# Mutating a nanobody against a YlbF family regulator

The target was a YlbF family regulator from Coprobacillaceae.

Target sequence: MNEKIDNLVCAIKEDQRYINFIEASKLLEREDVHQLLIQYQTVLSKLNELKQFDQYIDNSKIRKELKDIKMQMASDDIIQNYYQCYHELNDLLAHVTHIVFNGISDSLDMTGINL

Starting nanobody, numbered sequentially like the target: QVQLVESGGGLVQAGGSLRLSCAASGRGVSFEVMAWFRQAPGKEREFVAAVTYGGRTNYADSVKGRFTISRDNAKNTVFLQMNSLKPEDTAVYYCAATKFGEGGYEAEDFDYWGQGTQVTVSS

Modelled complex:
């Protein structure tokens, strides 16, 4: 069993989708990209903190700032490539999971299990 | 550059079913969250359902157990299966999406919107 699991892990790590995701992750470390992601997290945290006081505090300025940052991120090729690679890796992992569960569930009722 | 197009709306009798579709086209349409909102005449747009890229769902209380959201990531398409329809479900249904899913399910958290499709439920 352990050898077969290790073989599966090796096959996943040799898949181009895994390799692309790792390379895309490294590119996020570039200073200008990293700073933009920090800005996003900072403004999002501020907004989430203010949401509990919506009726007392105008959050329209923070929402505008968040929208502007999200537009900058959406136009950044490094960030967009990262999310694309992340989704493609997720698709690979979901497909592997689906194959395993279908192989097992031929004799089991897996209805109602939400992945 | 991104376009969301809803389809599948129409007239249906109470207790009936309808399936909405929303296809995304354009550059960079790999959305983290896709969602449905609805707006009845004279009312604010309200959240109906959302699904993440990984398949995690969230529903408004008013539709839980009757509506099912799903998505086909390969086709960048989100679906809303609406069963046991009520006259209160009558609204324009909007497809919405965001590339960055760390927000909530308020309309302001979604950056891309379709033109809407009318659903009318007759008594």
């Amino acid at each position: 069993m352990n050898e077969k699991i290790d073989n599966l892990v090796c096959a996943i790590k040799e898949d181009q989708r895994y390799i692309n995701f790792i390379e895309a992750s490294k590119l996020l470390e570039r200073e200008d990209v990293h700073q933009l992601l920090i800005q996003y997290q900072t403004v999002l945290s501020k907004l989430n903190e203010l949401k509990q006081f919506d009726q007392y505090i105008d959050n329209s300025k923070i929402r505008k700032e968040l929208k502007d940052i999200k537009m900058q991120m959406a136009s950044d090729d490094i960030i967009q490539n990262y999310y694309q690679c992340y989704h493609e890796l997720n698709d690979l992992l979901a497909h592997v999971t689906h194959i395993v569960f279908n192989g097992i569930s031929d004799s089991l009722d897996m209805t109602g299990i939400n992945l | 550059q991104v376009q969301l197009v809803e389809s599948g709306g129409g007239l249906v009798q109470a207790g009936g079913s309808l399936r909405l579709s929303c296809a995304a086209s354009g550059r960079g349409v790999s959305f983290e969250v896709m969602a449905w909102f609805r707006q009845a005449p004279g009312k604010e747009r309200e959240f109906v359902a959302a699904v993440t890229y990984g398949g995690r769902t969230n529903y408004a209380d008013s539709v839980k157990g009757r509506f099912t959201i799903s998505r086909d990531n390969a086709k960048n398409t989100v679906f809303l299966q609406m069963n046991s329809l009520k006259p209160e479900d009558t609204a324009v249904y909007y497809c919405a999406a965001t590339k960055f899913g760390e927000g909530g399910y308020e309309a302001e958290d979604f950056d891309y919107w379709g033109q809407g499709t009318q659903v009318t439920v007759s008594s």

Every structure and binding outcome here was predicted by computation, not measured.

## 1. K99Y+E106D

In the binder's CDR3, Lys99 hydrogen-bonded to target Gln80, and Glu106 formed a salt bridge with target Arg63. The model said K99Y+E106D left the interface about as strong, so the starting design remained the baseline. Tyr99 packed against target Ala74 and Gln80, Asp106 paired with target Lys51, and some packing elsewhere was lost. Gains and losses may have cancelled.

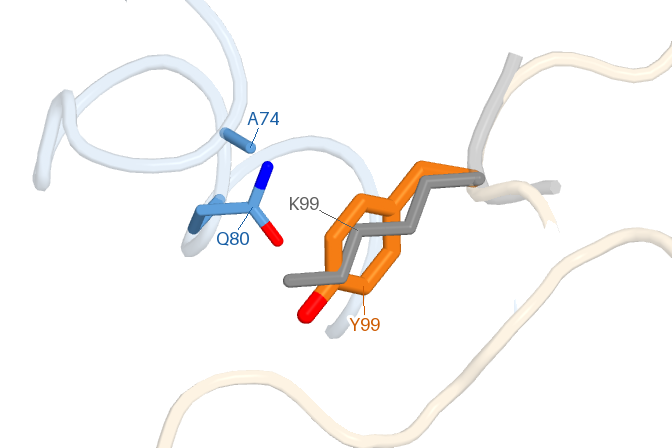
K99Y beside target Ala74 and Gln80, with the old side chain gray, the new one orange and target residues blue. Dashes in these pictures mark polar contacts in a single prediction; the discussion ignores those that don't recur across predictions.

## 2. E108W+D111Q

Binder Glu108 rested against target Arg63, while Asp111 paired with target Lys70. Modeling suggested that the binder lost much of its affinity upon E108W+D111Q. No reliable pose emerged, but removing two acids beside basic target residues plausibly cost electrostatic attraction.

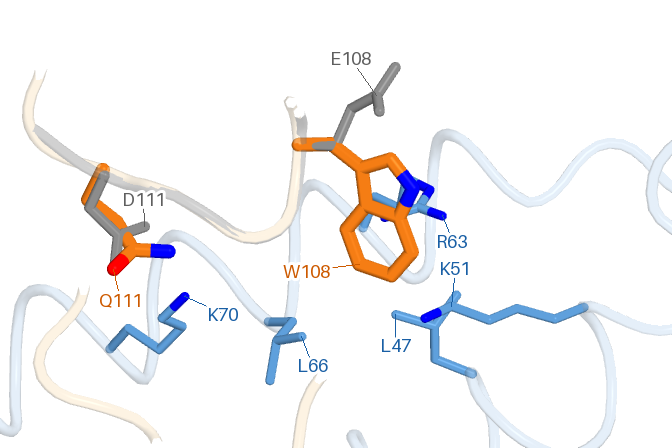
E108W+D111Q laid onto the baseline pose, near target Arg63 and Lys70.

## 3. Y53R+K99Y

Tyr53 in CDR2 lay against target His87, Asn90 and Asp91, hydrogen-bonding to the last; Lys99 bonded to target Gln80. After Y53R+K99Y, the binder was predicted to hold on far more loosely than the baseline. Its placement was uncertain. Since K99Y had been tolerated in variant 1, Y53R was the likelier cause, despite putting a positive charge near an acid.

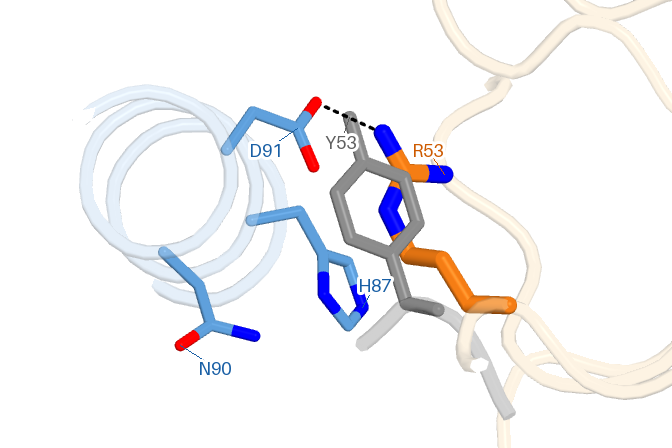
Y53R beside target His87, Asn90 and Asp91.

## 4. F31V+Y53K

Phe31 in CDR1 only grazed target His87, against which binder Tyr53 packed. The model said F31V+Y53K greatly weakened the interface. It gave no dependable pose. A flexible lysine may have been a poor substitute for a flat ring, though F31V could also have contributed.

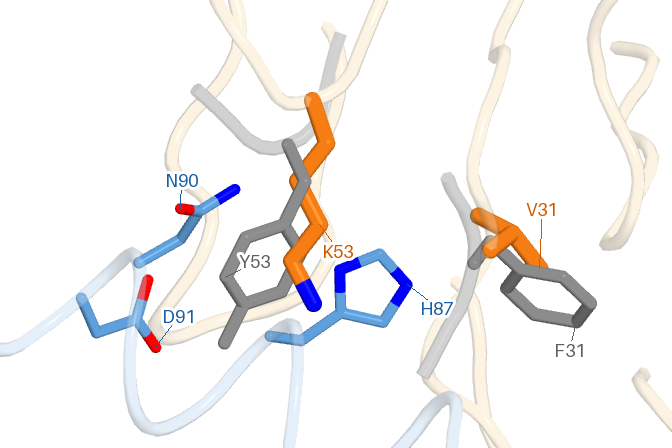
F31V+Y53K near target His87, Asn90 and Asp91.

## 5. F100N+E108G

In CDR3, Phe100 sat among target Lys70, Met73, Ala74 and Tyr83, and Glu108 touched target Arg63. Modeling suggested a large loss of affinity upon F100N+E108G. The new contacts could not be resolved. Small, polar asparagine probably suited this largely nonpolar pocket poorly, and glycine may have loosened the loop.

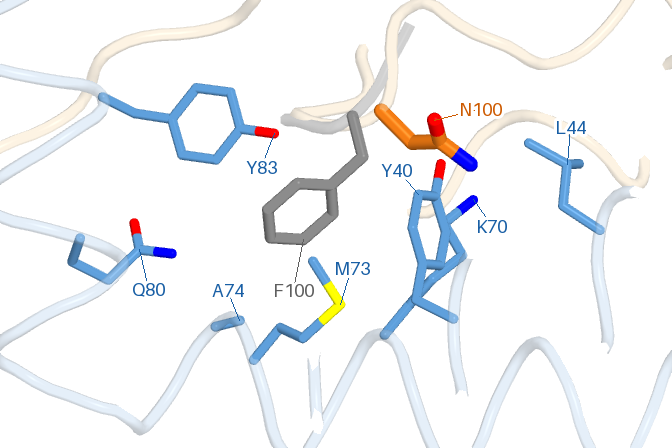
F100N laid onto the baseline pose, among target Lys70, Met73, Ala74 and Tyr83.

## 6. E32H+Y53Q

Glu32 in CDR1 hydrogen-bonded to target His87, part of the patch under binder Tyr53. After E32H+Y53Q, the predicted hold was looser than the baseline's. The pose was unsettled, leaving loss of either the ring or the glutamate's bond as a possible reason.

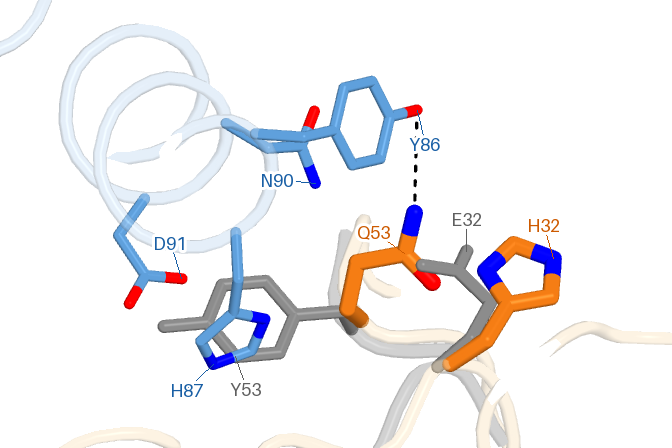
E32H+Y53Q near target His87, Asn90 and Asp91.

## 7. T98S+F100Y

Thr98 in CDR3 brushed target Lys70, and Phe100 occupied the pocket by target Met73 and Tyr83. The model said T98S+F100Y strengthened the interface, and this variant became the baseline.

Tyr100 kept most of the ring packing and added a hydrogen bond to target Gln80. Ser98 made no lasting contact, while binder Glu102 gained a salt bridge to target Lys70. The added hydroxyl may have suited the pocket's polar rim, although neither mutation was tested alone.

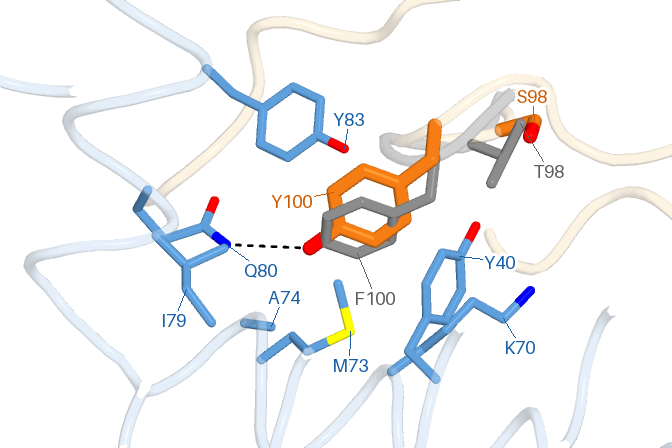
T98S+F100Y with target Lys70, Met73, Gln80 and Tyr83.

## 8. Y53N+E108Q

Binder Tyr53 contacted target His87 and Asp91, and Glu108 leaned on target Arg63. Modeling suggested that affinity fell sharply upon Y53N+E108Q. No trustworthy pose was found. Both amides could still form hydrogen bonds, so the missing ring or charge may have mattered more.

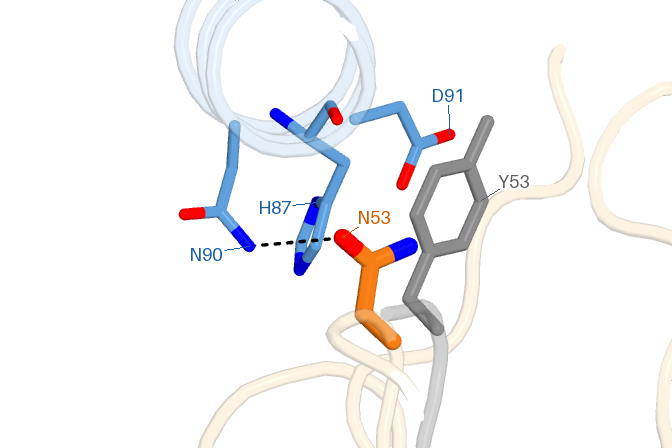
Y53N beside target His87, Asn90 and Asp91.

## 9. Y100F+D109S

Binder Tyr100 bonded to target Gln80 from its pocket, and Asp109 formed a salt bridge with target Arg63. After Y100F+D109S, the binder was expected to hold on more loosely than the baseline. Phe100 still packed but lacked the hydrogen bond, and Ser109 merely skimmed target Lys70. A new bridge from binder Glu106 to target Lys51 apparently did not offset those losses.

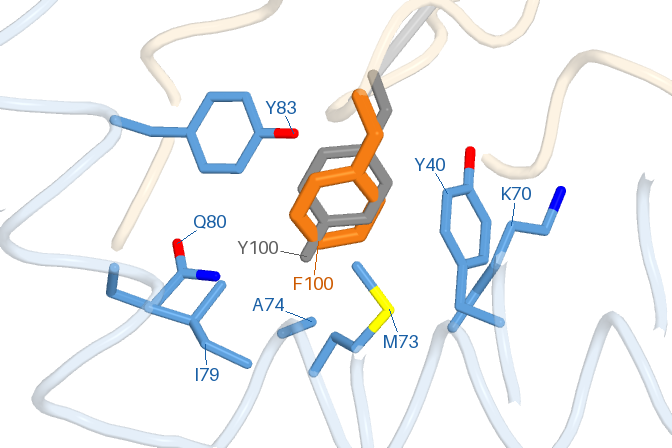
Y100F among target Lys70, Met73, Gln80 and Tyr83.

## 10. V29Y+K99Y

Val29 in CDR1 had no stable contact, while binder Lys99 bonded to target Gln80. The model said V29Y+K99Y strengthened the interface, and both mutations were carried forward.

Tyr29 hydrogen-bonded to target Asp77 and packed against Gln80 and Asn81; Tyr99 covered target Ala74 and Gln80. Binder Ser30 moved its hydrogen bonding from target His87 to Gln84, and Tyr53 lost its bond to target Asp91. Because K99Y had brought no net gain in variant 1, the longer reach of Tyr29 probably helped, perhaps together with Tyr99.

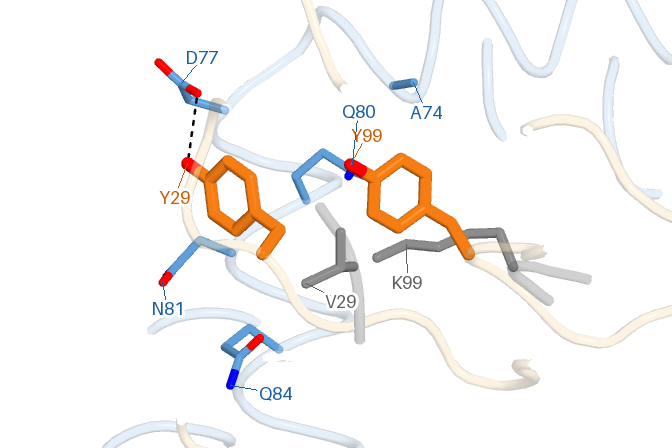
V29Y+K99Y near target Ala74, Asp77, Gln80 and Asn81.

## 11. Y100F+G101S

Binder Tyr100 now bonded to target Gln80 and the Ala74 backbone; its neighbor Gly101 had no steady partner. Modeling suggested that the binder retained its affinity upon Y100F+G101S, and the baseline stayed unchanged. Phe100 lost those bonds but reached target Ile79 and made a backbone hydrogen bond to Lys70, while Ser101 grazed target Tyr40. The hydroxyl thus seemed dispensable in this setting.

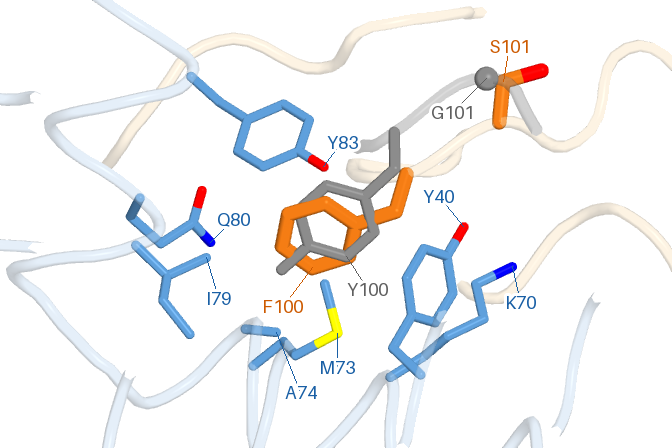
Y100F+G101S with target Tyr40, Lys70, Ile79 and Tyr83.

## 12. Y100A+D109G

Binder Tyr100 packed against target Lys70, Met73 and Tyr83, and Asp109 paired with target Arg63. After Y100A+D109G, the computed hold was far looser than the baseline's. Ala100 reached only target Tyr83, and Gly109 offered a backbone bond to target Lys70 in place of the salt bridge. An emptied pocket and a lost charge pair likely both hurt.

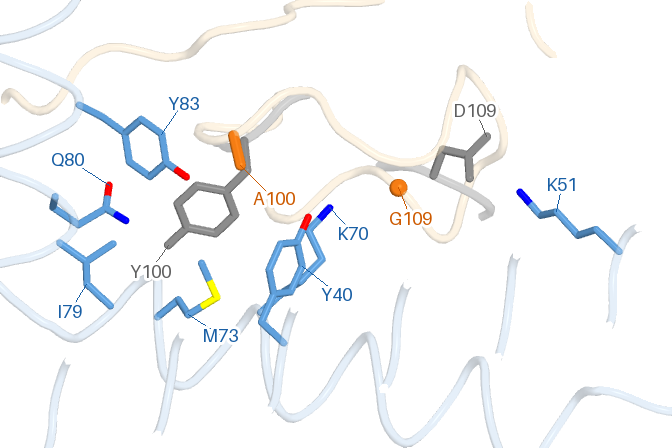
Y100A+D109G with target Lys70, Met73 and Tyr83.

## 13. Y29G+Y100G

Binder Tyr29 engaged target Asp77, Gln80 and Asn81, while Tyr100 filled the pocket by target Met73. The model said Y29G+Y100G severely weakened the interface. The binder could not be placed reliably, plausibly because glycine removed both rings and made both loops more flexible.

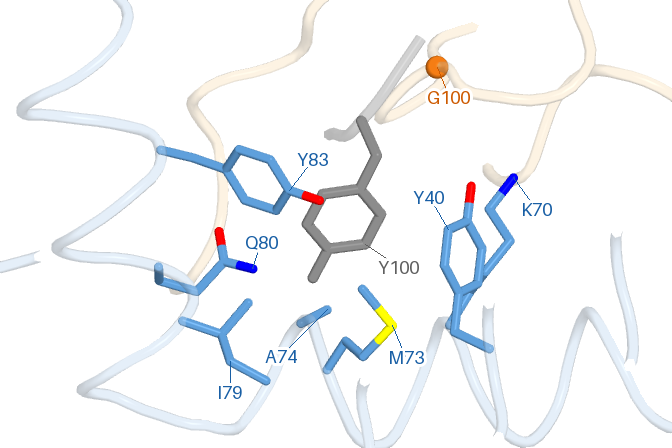
Y100G among target Lys70, Met73, Gln80 and Tyr83.

## 14. E102K+G104F+D111N

In CDR3, Glu102 and Asp111 both paired with target Lys70, while Gly104 made no persistent contact. Modeling suggested a steep drop in affinity upon E102K+G104F+D111N. The pose was indeterminate. Reversing one charge and neutralizing another probably disfavored the approach to target Lys70, and a bulky Phe104 may have distorted the loop.

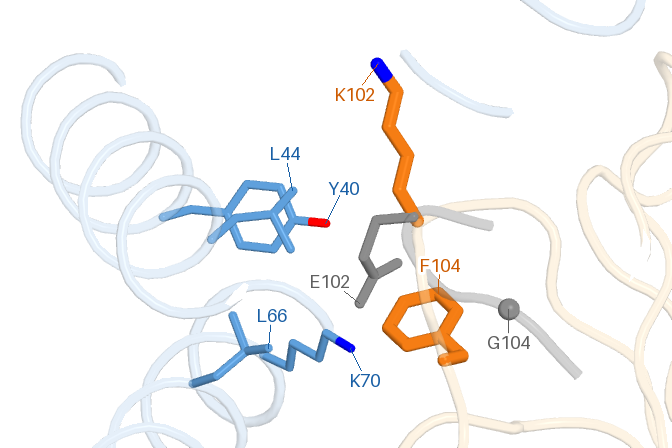
E102K+G104F near target Leu44, Leu66 and Lys70.

## 15. F31Q+E102Y

Binder Phe31 lightly touched target His87; Glu102 lay against target Leu44 and paired with Lys70. After F31Q+E102Y, the binder was predicted to grip far more loosely than the baseline. The pose shifted: Gln31 had no steady contact, Tyr102 only brushed target Tyr40 and Leu44, and binder Glu106 approached the like charge of target Asp54. Losing the salt bridge may have helped dislodge the binder.

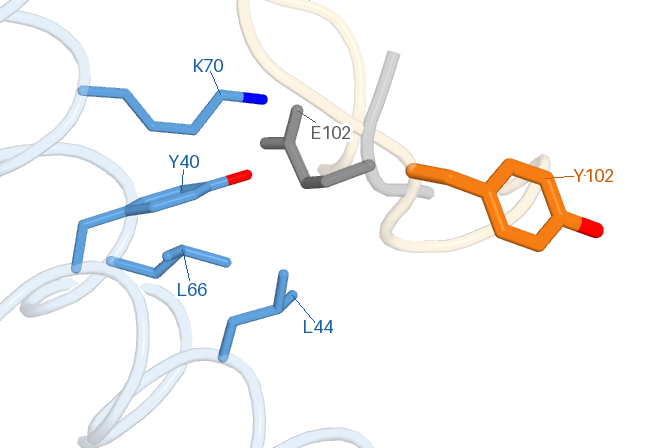
E102Y near target Tyr40, Leu44 and Lys70.

## 16. Y53L+D111G

Binder Tyr53 rested on target His87, Glu88 and Asp91, and Asp111 paired with target Lys70. The model said Y53L+D111G made the interface much weaker. No convincing pose remained. Leucine may not have replaced an aromatic ring on this polar patch, but the lost acid could equally have been responsible.

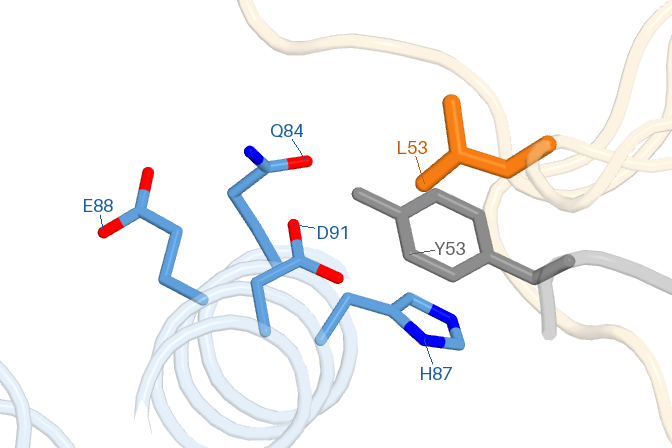
Y53L beside target His87, Glu88 and Asp91.

## 17. R27G+Y29D+F31W

In CDR1, Arg27 formed a salt bridge and Tyr29 a hydrogen bond with target Asp77, while Phe31 skimmed target His87. Modeling suggested that the binder lost much of its affinity upon R27G+Y29D+F31W. Gly27 lost contact, Asp29 and Trp31 scarcely reached the target, and binder Ser30 lost its bonds to target Gln84. Removing a positive charge and adding a negative one near target Asp77 was probably unfavorable.

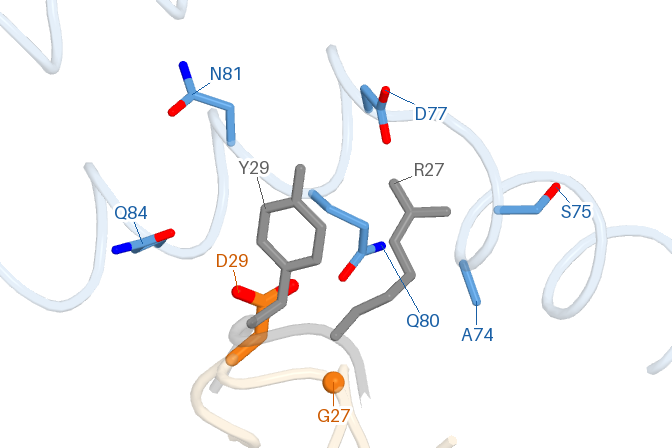
R27G+Y29D near target Asp77, Gln80, Asn81 and Gln84.

## 18. S98V+G101S+Y105L

None of CDR3's Ser98, Gly101 and Tyr105 contacted the target consistently. After S98V+G101S+Y105L, the binder was predicted to hold on more tightly than the baseline, and all three mutations were kept.

Val98 grazed target Lys70, Ser101 grazed target Tyr40, and Leu105 had no steady partner, so their own contacts did not explain the gain. Binder Tyr100, however, gained hydrogen bonds to target Lys70 and the Met73 backbone, and traded its bond to Ala74 for packing. The mutations may have reseated the loop.

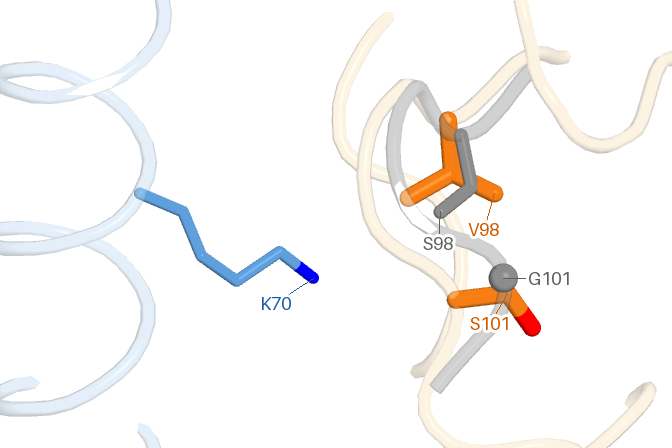
S98V+G101S near target Lys70.

## The best design and its lessons

Variant 18 was the best overall, with far stronger predicted binding than the starting design, from which it differed by V29Y+T98V+K99Y+F100Y+G101S+Y105L.

Final sequence: QVQLVESGGGLVQAGGSLRLSCAASGRGYSFEVMAWFRQAPGKEREFVAAVTYGGRTNYADSVKGRFTISRDNAKNTVFLQMNSLKPEDTAVYYCAAVYYSEGGLEAEDFDYWGQGTQVTVSS

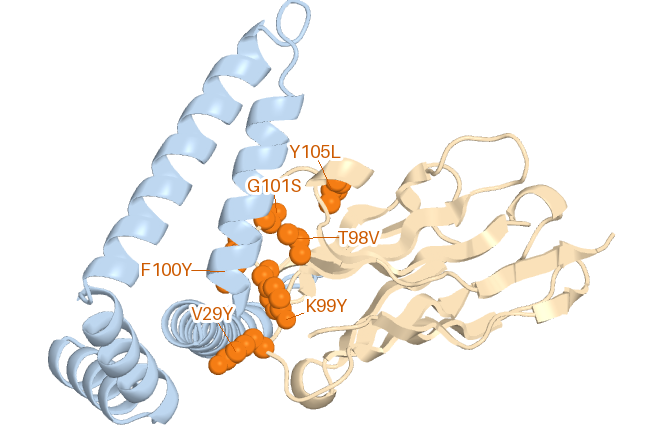
The final complex, with the target pale blue, the binder pale orange and side chains that differ from the start as orange spheres.

The predictions favored aromatic rings laid along the target's helices. Binder position 100 suited tyrosine or phenylalanine in the pocket formed by target Lys70, Met73, Ala74, Ile79 and Tyr83. Tyrosines at 29 and 99 flanked target Gln80, and Tyr53 covered target His87, Glu88 and Asp91. Binder Ser30 supplied a small hydrogen-bonding partner for target Gln84.

They also favored an acidic CDR3, with Glu102 and Asp111 facing target Lys70, and Glu108 and Asp109 facing target Arg63.

The changes to avoid, by these predictions, were replacing Tyr53, putting small residues at 29 or 100, and removing the charge of those acids. Because mutations always came in groups, each preference remained an inference.